Mutating a minibinder against a DUF721 protein

The target was a DUF721 domain-containing protein from Candidatus Falkowbacteria, possibly a single domain of it. Its site was mostly helical, mixing hydrophobic and charged side chains. The binder had 66 residues in three helices.

Target sequence: MIYMQLFSDILSKYVKKTGLMKSVEASMVVEFVNSWFVAEWGEMMKTEAKAMSLKNDLLTIACMSSVAANEIKLREKLLLVTVNEKFGENTITHIKFML

Starting binder: SEDALERLARRLRTPEEFAILGRILTRALQAQGVPPEDIREAIVDLMRWAEENKGIDYDEIARLLQ

Structure prediction before any mutation:
Amino acid sequence: MIYMQLFSDILSKYVKKTGLMKSVEASMVVEFVNSWFVAEWGEMMKTEAKAMSLKNDLLTIACMSSVAANEIKLREKLLLVTVNEKFGENTITHIKFML
Amino acid sequence: SEDALERLARRLRTPEEFAILGRILTRALQAQGVPPEDIREAIVDLMRWAEENKGIDYDEIARLLQ
């Protein structure tokens, strides 16, 4: 039985720099969180909050107001559970809010 | 052991998720100076991998990347 080629092996043809794959994973998490904001609060949330980066396990969220930050904080456990179920345990353990 | 990107790809389930991955990969490869033709081949390989390994519609990913 032959397993399909690993996804990373396919990409090694095009990528020589180490660390690309970690940065792609972090960007996927950030995009997922931004989509989650829209799913939870609708399109208007695009102008109220934006996940900016994931550095190790610290997610940084830029908020346009303390109201937006507080709304996200009220659902913080749900966000963490949702992300960590999708991307693996301990993907996000801390959130930094920037106003 | 399996790298982080391989674990991620295994968890993706929808054409939309693979399209997002394709966009992110495109930007990352552009930033590394990869020629546009090679980037296009990488995206074709991504879509083909998704179809062969996940049963995800190649053409739907392609449509979302337009």
């Amino acid at each position: 039985m032959i397993y399909m080629q690993l996804f990373s092996d396919i990409l090694s043809k095009y990528v020589k720099k180490t660390g690309l794959m970690k940065s792609v994973e972090a960007s996927m998490v950030v995009e997922f969180v931004n989509s989650w904001f829209v799913a939870e609060w609708g399109e208007m949330m695009k102008t109220e909050a934006k996940a900016m980066s994931l550095k190790n396990d610290l997610l940084t969220i830029a908020c346009m107001s303390s109201v937006a930050a507080n709304e996200i904080k009220l659902r913080e456990k749900l966000l963490l559970v949702t992300v960590n179920e999708k991307f693996g345990e301990n993907t996000i353990t801390h959130i930094k809010f920037m106003l | 052991s399996e790298d982080a990107l391989e674990r991620l790809a295994r968890r993706l389930r929808t054409p939309e998720e693979f399209a997002i991955l394709g966009r992110i990969l495109t930007r990352a490869l552009q930033a590394q100076g990869v020629p546009p033709e090679d980037i296009r081949e990488a995206i074709v390989d991504l879509m083909r991998w998704a179809e062969e390994n996940k049963g995800i519609d190649y053409d739907e990913i392609a449509r979302l990347l337009q």

All structures and binding effects here were computed, and none were measured. Each mutant was made from the best design so far and compared with it.

The first mutation, E41Q, replaced a helix 3 glutamate lying against target Tyr14. My read of the prediction was no real difference in affinity. Gln41 kept the contact, which apparently did not need a negative charge.

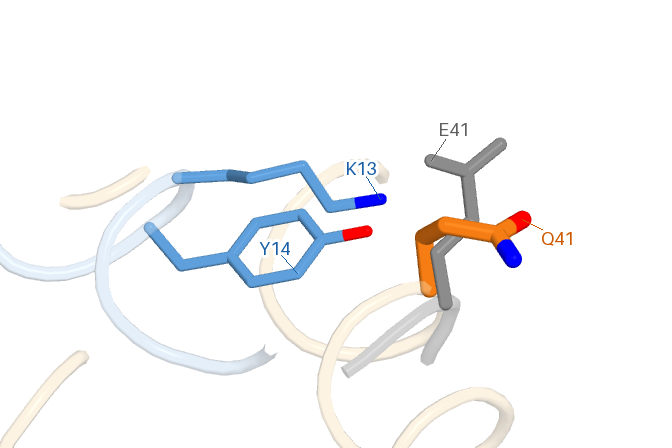
E41Q near target Lys13 and Tyr14, with the old side chain gray, the new one orange and target residues blue. The close-ups each come from a single predicted structure, whose polar contacts are dashed; the description keeps to bonds found in a majority of the models.

A28I and W49V came together. Binder Ala28 touched target Leu20, while Trp49 rested on target Phe7 and Ile10 and hydrogen-bonded to the Gln5 backbone. The pair was worth a look because it impaired predicted binding. No reliable complex emerged. Valine lacks tryptophan's broad ring and hydrogen-bond donor, but isoleucine might also have crowded helix 2.

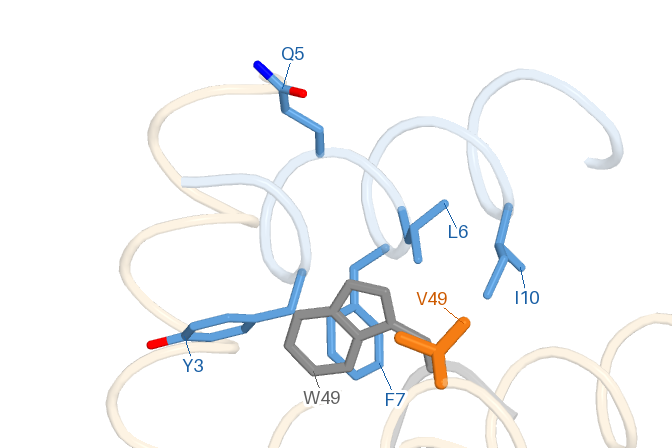
W49V with target Tyr3, Gln5, Leu6, Phe7 and Ile10.

R11K changed a helix 1 arginine that contacted target Lys86 and Phe87 and hydrogen-bonded to Lys86 and the Glu85 backbone. With R11K, the binder was predicted to bind more tightly, and this became the best design so far. Lys11 retained only the Lys86 interactions, so the contacts did not explain the gain.

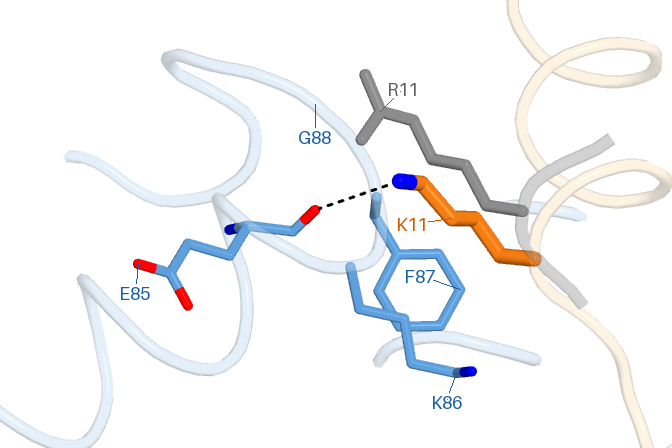
R11K with target Glu85, Lys86, Phe87 and Gly88.

Next came L21F, at a helix 2 leucine touching target Phe7 and Met28. Relative to the best design so far, predicted affinity was lowered. The ring added target Val24, but binder Ile20 lost Met28, suggesting that extra bulk disturbed neighboring packing.

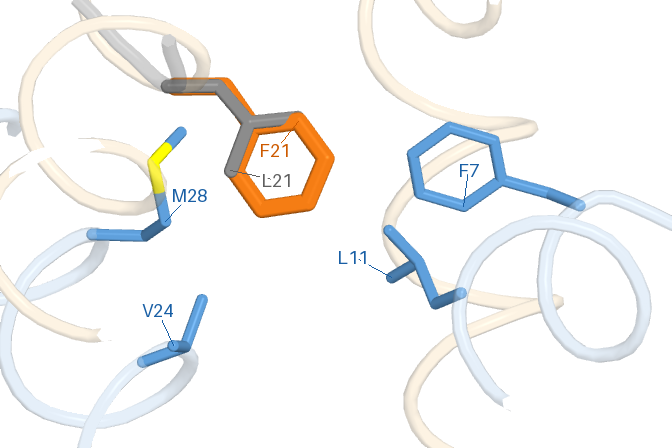
L21F with target Phe7, Leu11, Val24 and Met28.

E41R returned to the glutamate beside target Tyr14. I read this as a large predicted gain in affinity, and it was carried forward. Arg41 made no persistent target contact, although binder Ala4, Leu25 and Arg48 now reached target Met21, Val24 and Tyr3, respectively. Since neutral glutamine had changed little, arginine's positive charge or length may have helped indirectly.

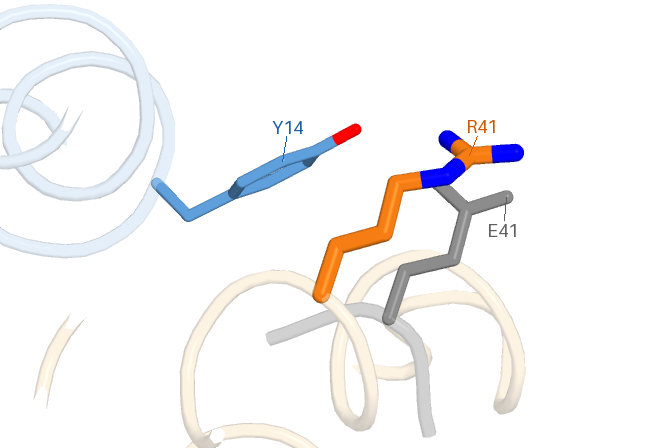
E41R with target Tyr14.

L5A was paired with A28H. Binder Leu5 sat against target Phe7, Leu11 and Met21, and Ala28 grazed target Leu20 and Val24. This mutant deserved a look because it weakened modelled binding. The binder shifted, Ala5 lost Phe7 and Leu11, and binder Glu2 approached the like-charged target Asp9. His28 gained a hydrogen bond to target Ser27, which may not have offset the lost packing, though neither mutation was tested alone.

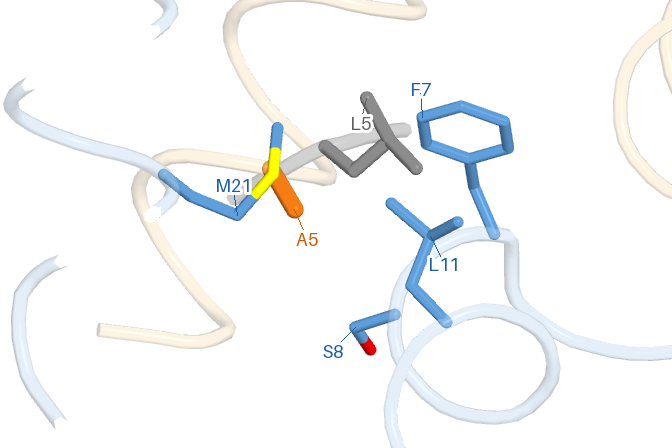
L5A with target Phe7, Ser8, Leu11 and Met21.

I24V shortened a helix 2 residue touching target Val24, Ser27 and Met28. With I24V, the binder appeared in the model to bind less tightly. The valine no longer reached Met28, and a new salt bridge between binder Arg27 and target Glu31 apparently could not compensate.

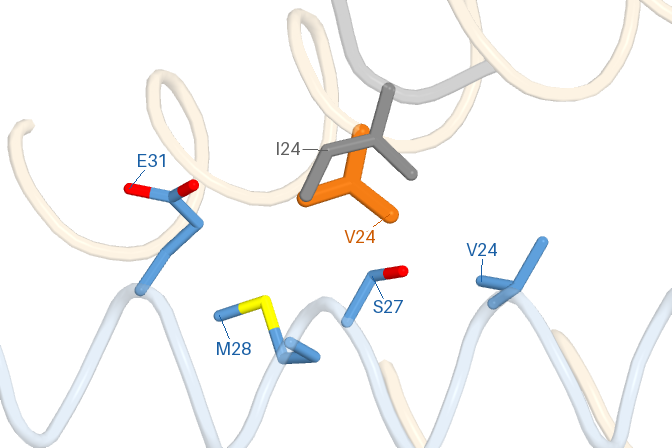
I24V with target Val24, Ser27, Met28 and Glu31.

A4P altered an alanine beside target Met21. Predicted affinity was neither raised nor lowered appreciably. Pro4 kept the contact, and was perhaps tolerated because proline disrupts a helix least near its start.

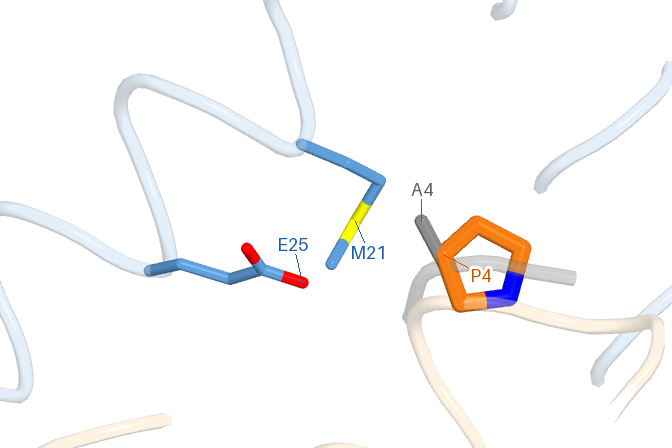
A4P with target Met21 and Glu25.

Q32E put a charge on a helix 2 position that only brushed target Leu20. My read was probably no real difference in computed affinity. Glu32 met target Thr18 instead, likely trading one peripheral contact for another.

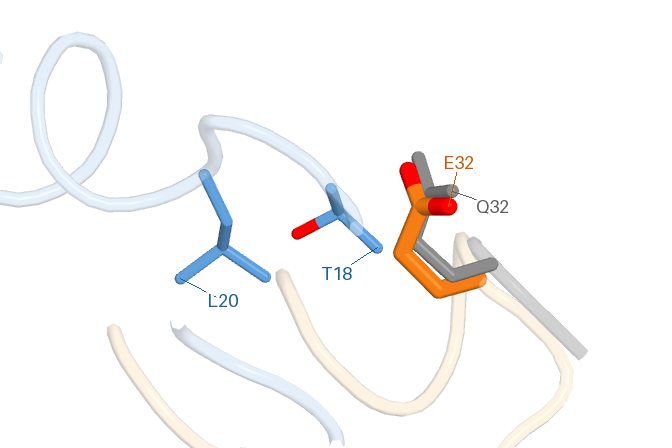
Q32E with target Thr18 and Leu20.

L8A trimmed a helix 1 leucine nestled against target Glu25, Met28 and Phe87. It was worth a look because it greatly impaired predicted binding. Ala8 merely grazed Glu25, the binder moved, and contacts with target Met21 and Val24 also vanished. The leucine probably served as a hydrophobic anchor.

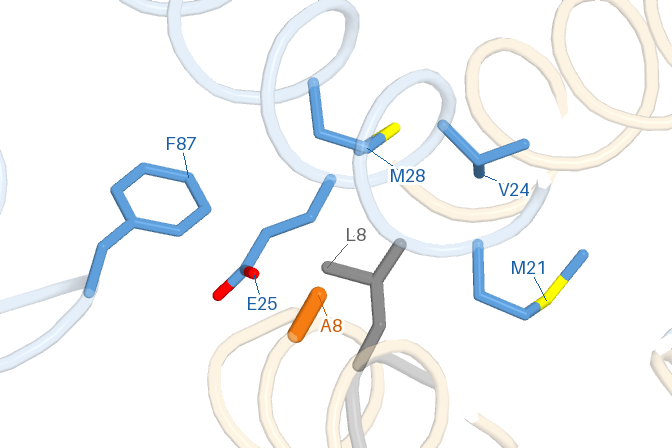
L8A with target Met21, Val24, Glu25, Met28 and Phe87.

E17Y replaced a helix 2 glutamate that touched target Met28 and formed a salt bridge with Lys86. With E17Y, the binder was expected to bind far less tightly. The complex could not be modelled with confidence. Tyrosine cannot preserve the charge pair, and its ring may also have fitted poorly.

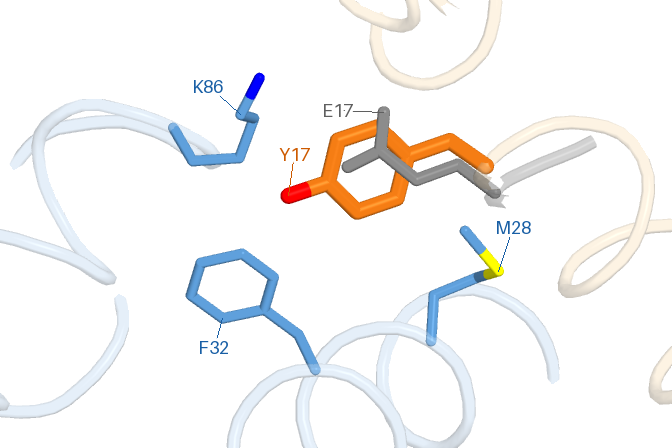
E17Y with target Met28, Phe32 and Lys86.

E52Q neutralized a helix 3 residue in faint contact with target Met1. Against the best design so far, predicted affinity was about level. Gln52 made an equally faint contact with target Met4, suggesting that this charge contributed little.

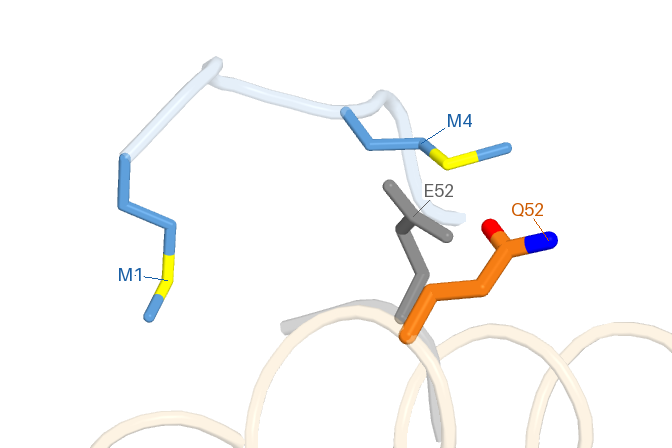
E52Q with target Met1 and Met4.

D45A and R48E both changed helix 3, where Asp45 touched target Leu6 and Arg48 touched target Tyr3. I read the pair as a predicted gain in affinity, and both were kept. Ala45, Glu48 and binder Trp49 all met Tyr3, while binder Glu2 gained target Met4. A small nonpolar residue may have let the tyrosine settle against the helix, but neither mutation could be credited alone.

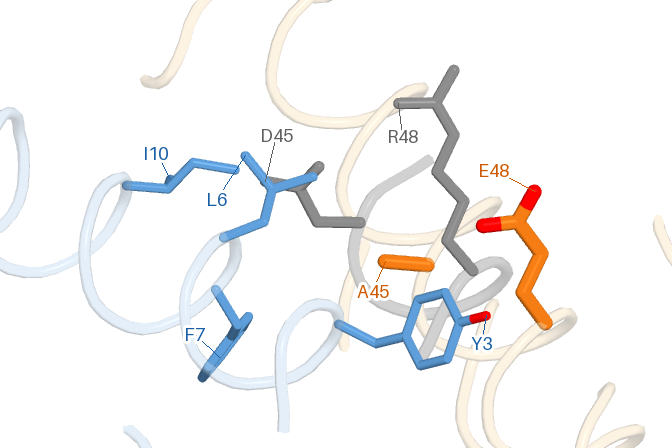
D45A and R48E with target Tyr3, Leu6, Phe7 and Ile10.

L5F was combined with the reversion A45D. Binder Leu5 now touched target Met4, Phe7 and Met21, and Ala45 touched target Tyr3. The mutant merited a look because it reduced predicted binding. Phe5 exchanged Met4 for Leu11, and Asp45 left Tyr3 for Phe7. Either the larger ring or a charge beside hydrophobic surface could have been responsible.

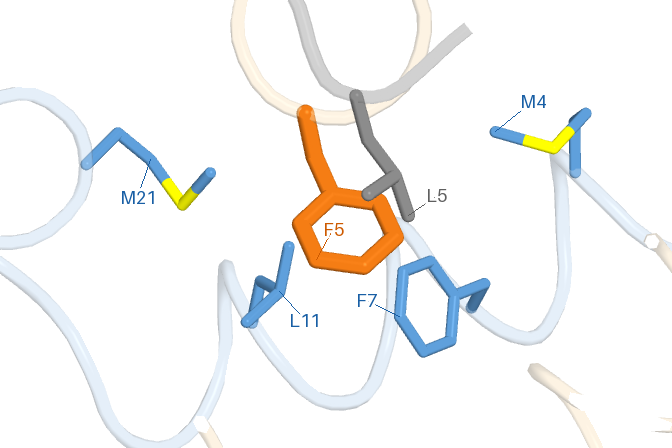
L5F with target Met4, Phe7, Leu11 and Met21.

V34Q changed the loop between helices 2 and 3, where valine lay against target Ile10 and Tyr14. With V34Q, the modelled binder held the target much less tightly. Gln34 only skimmed Tyr14, the binder shifted, and a salt bridge that binder Lys11 had by then formed with target Glu25 broke. A longer, polar side chain probably suited this hydrophobic patch poorly.

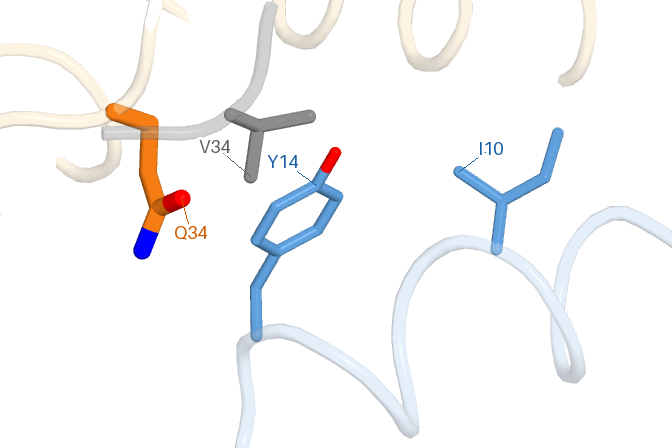
V34Q with target Ile10 and Tyr14.

K11G came with A45S. Binder Lys11 paired with target Glu25, leaned on Phe87 and hydrogen-bonded to Lys86 and Phe87, while Ala45 met target Tyr3. Relative to the best design so far, predicted affinity was sharply lowered. Gly11 kept only its backbone bond to Lys86, and Ser45 scarcely reached target Tyr3 and Leu6. Losing the salt bridge and loosening helix 1 with glycine were plausible causes, though serine may have contributed.

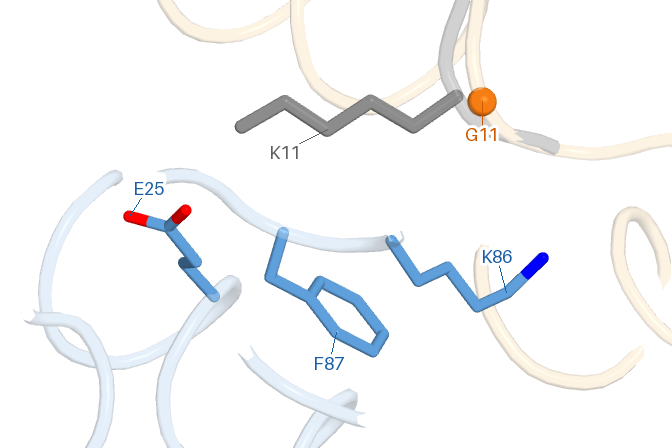
K11G with target Glu25, Lys86 and Phe87.

L5W enlarged the leucine touching target Met4, Phe7 and Met21. My read of the prediction was a loss in affinity. Like phenylalanine, tryptophan swapped Met4 for Leu11, and binder Glu2 lost Met4 too. This single mutation suggested that a large ring fitted the space less well than leucine.

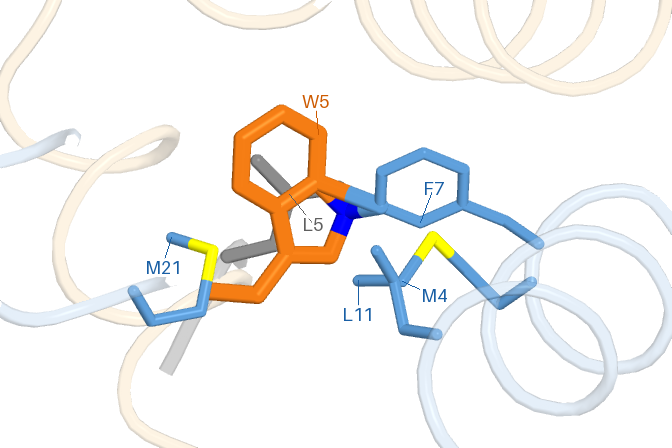
L5W with target Met4, Phe7, Leu11 and Met21.

The best design overall carried R11K, E41R, D45A and R48E. It was predicted to bind far better than the start, with a confidently modelled interface.

Final binder: SEDALERLARKLRTPEEFAILGRILTRALQAQGVPPEDIRRAIVALMEWAEENKGIDYDEIARLLQ

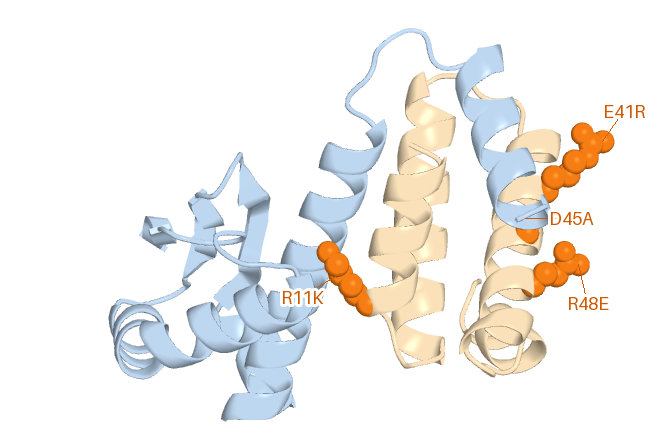
The final complex, with the target pale blue, the binder pale orange and side chains differing from the start as orange spheres.

The predictions favored aliphatic side chains of well-matched size. Binder Leu8 covered target Met28 and Phe87, Leu21 and Ile24 also met Met28, Leu5 fitted among target Met4, Phe7 and Met21, and Val34 covered target Ile10 and Tyr14. Shrinking positions 8 or 24, placing aromatic rings at 5 or 21, or putting glutamine at 34 was disfavored.

Around that core, the models favored an acid at binder position 17 facing target Lys86, lysine at 11 within reach of target Glu25, and arginine at 41 despite its lack of steady contact. Tyrosine at 17 was one to avoid. Binder Ala45, Glu48 and Trp49 against target Tyr3 were also favored, although that evidence came only from paired mutations. Positions 4, 32 and 52 tolerated the substitutions tried, with little predicted effect on binding.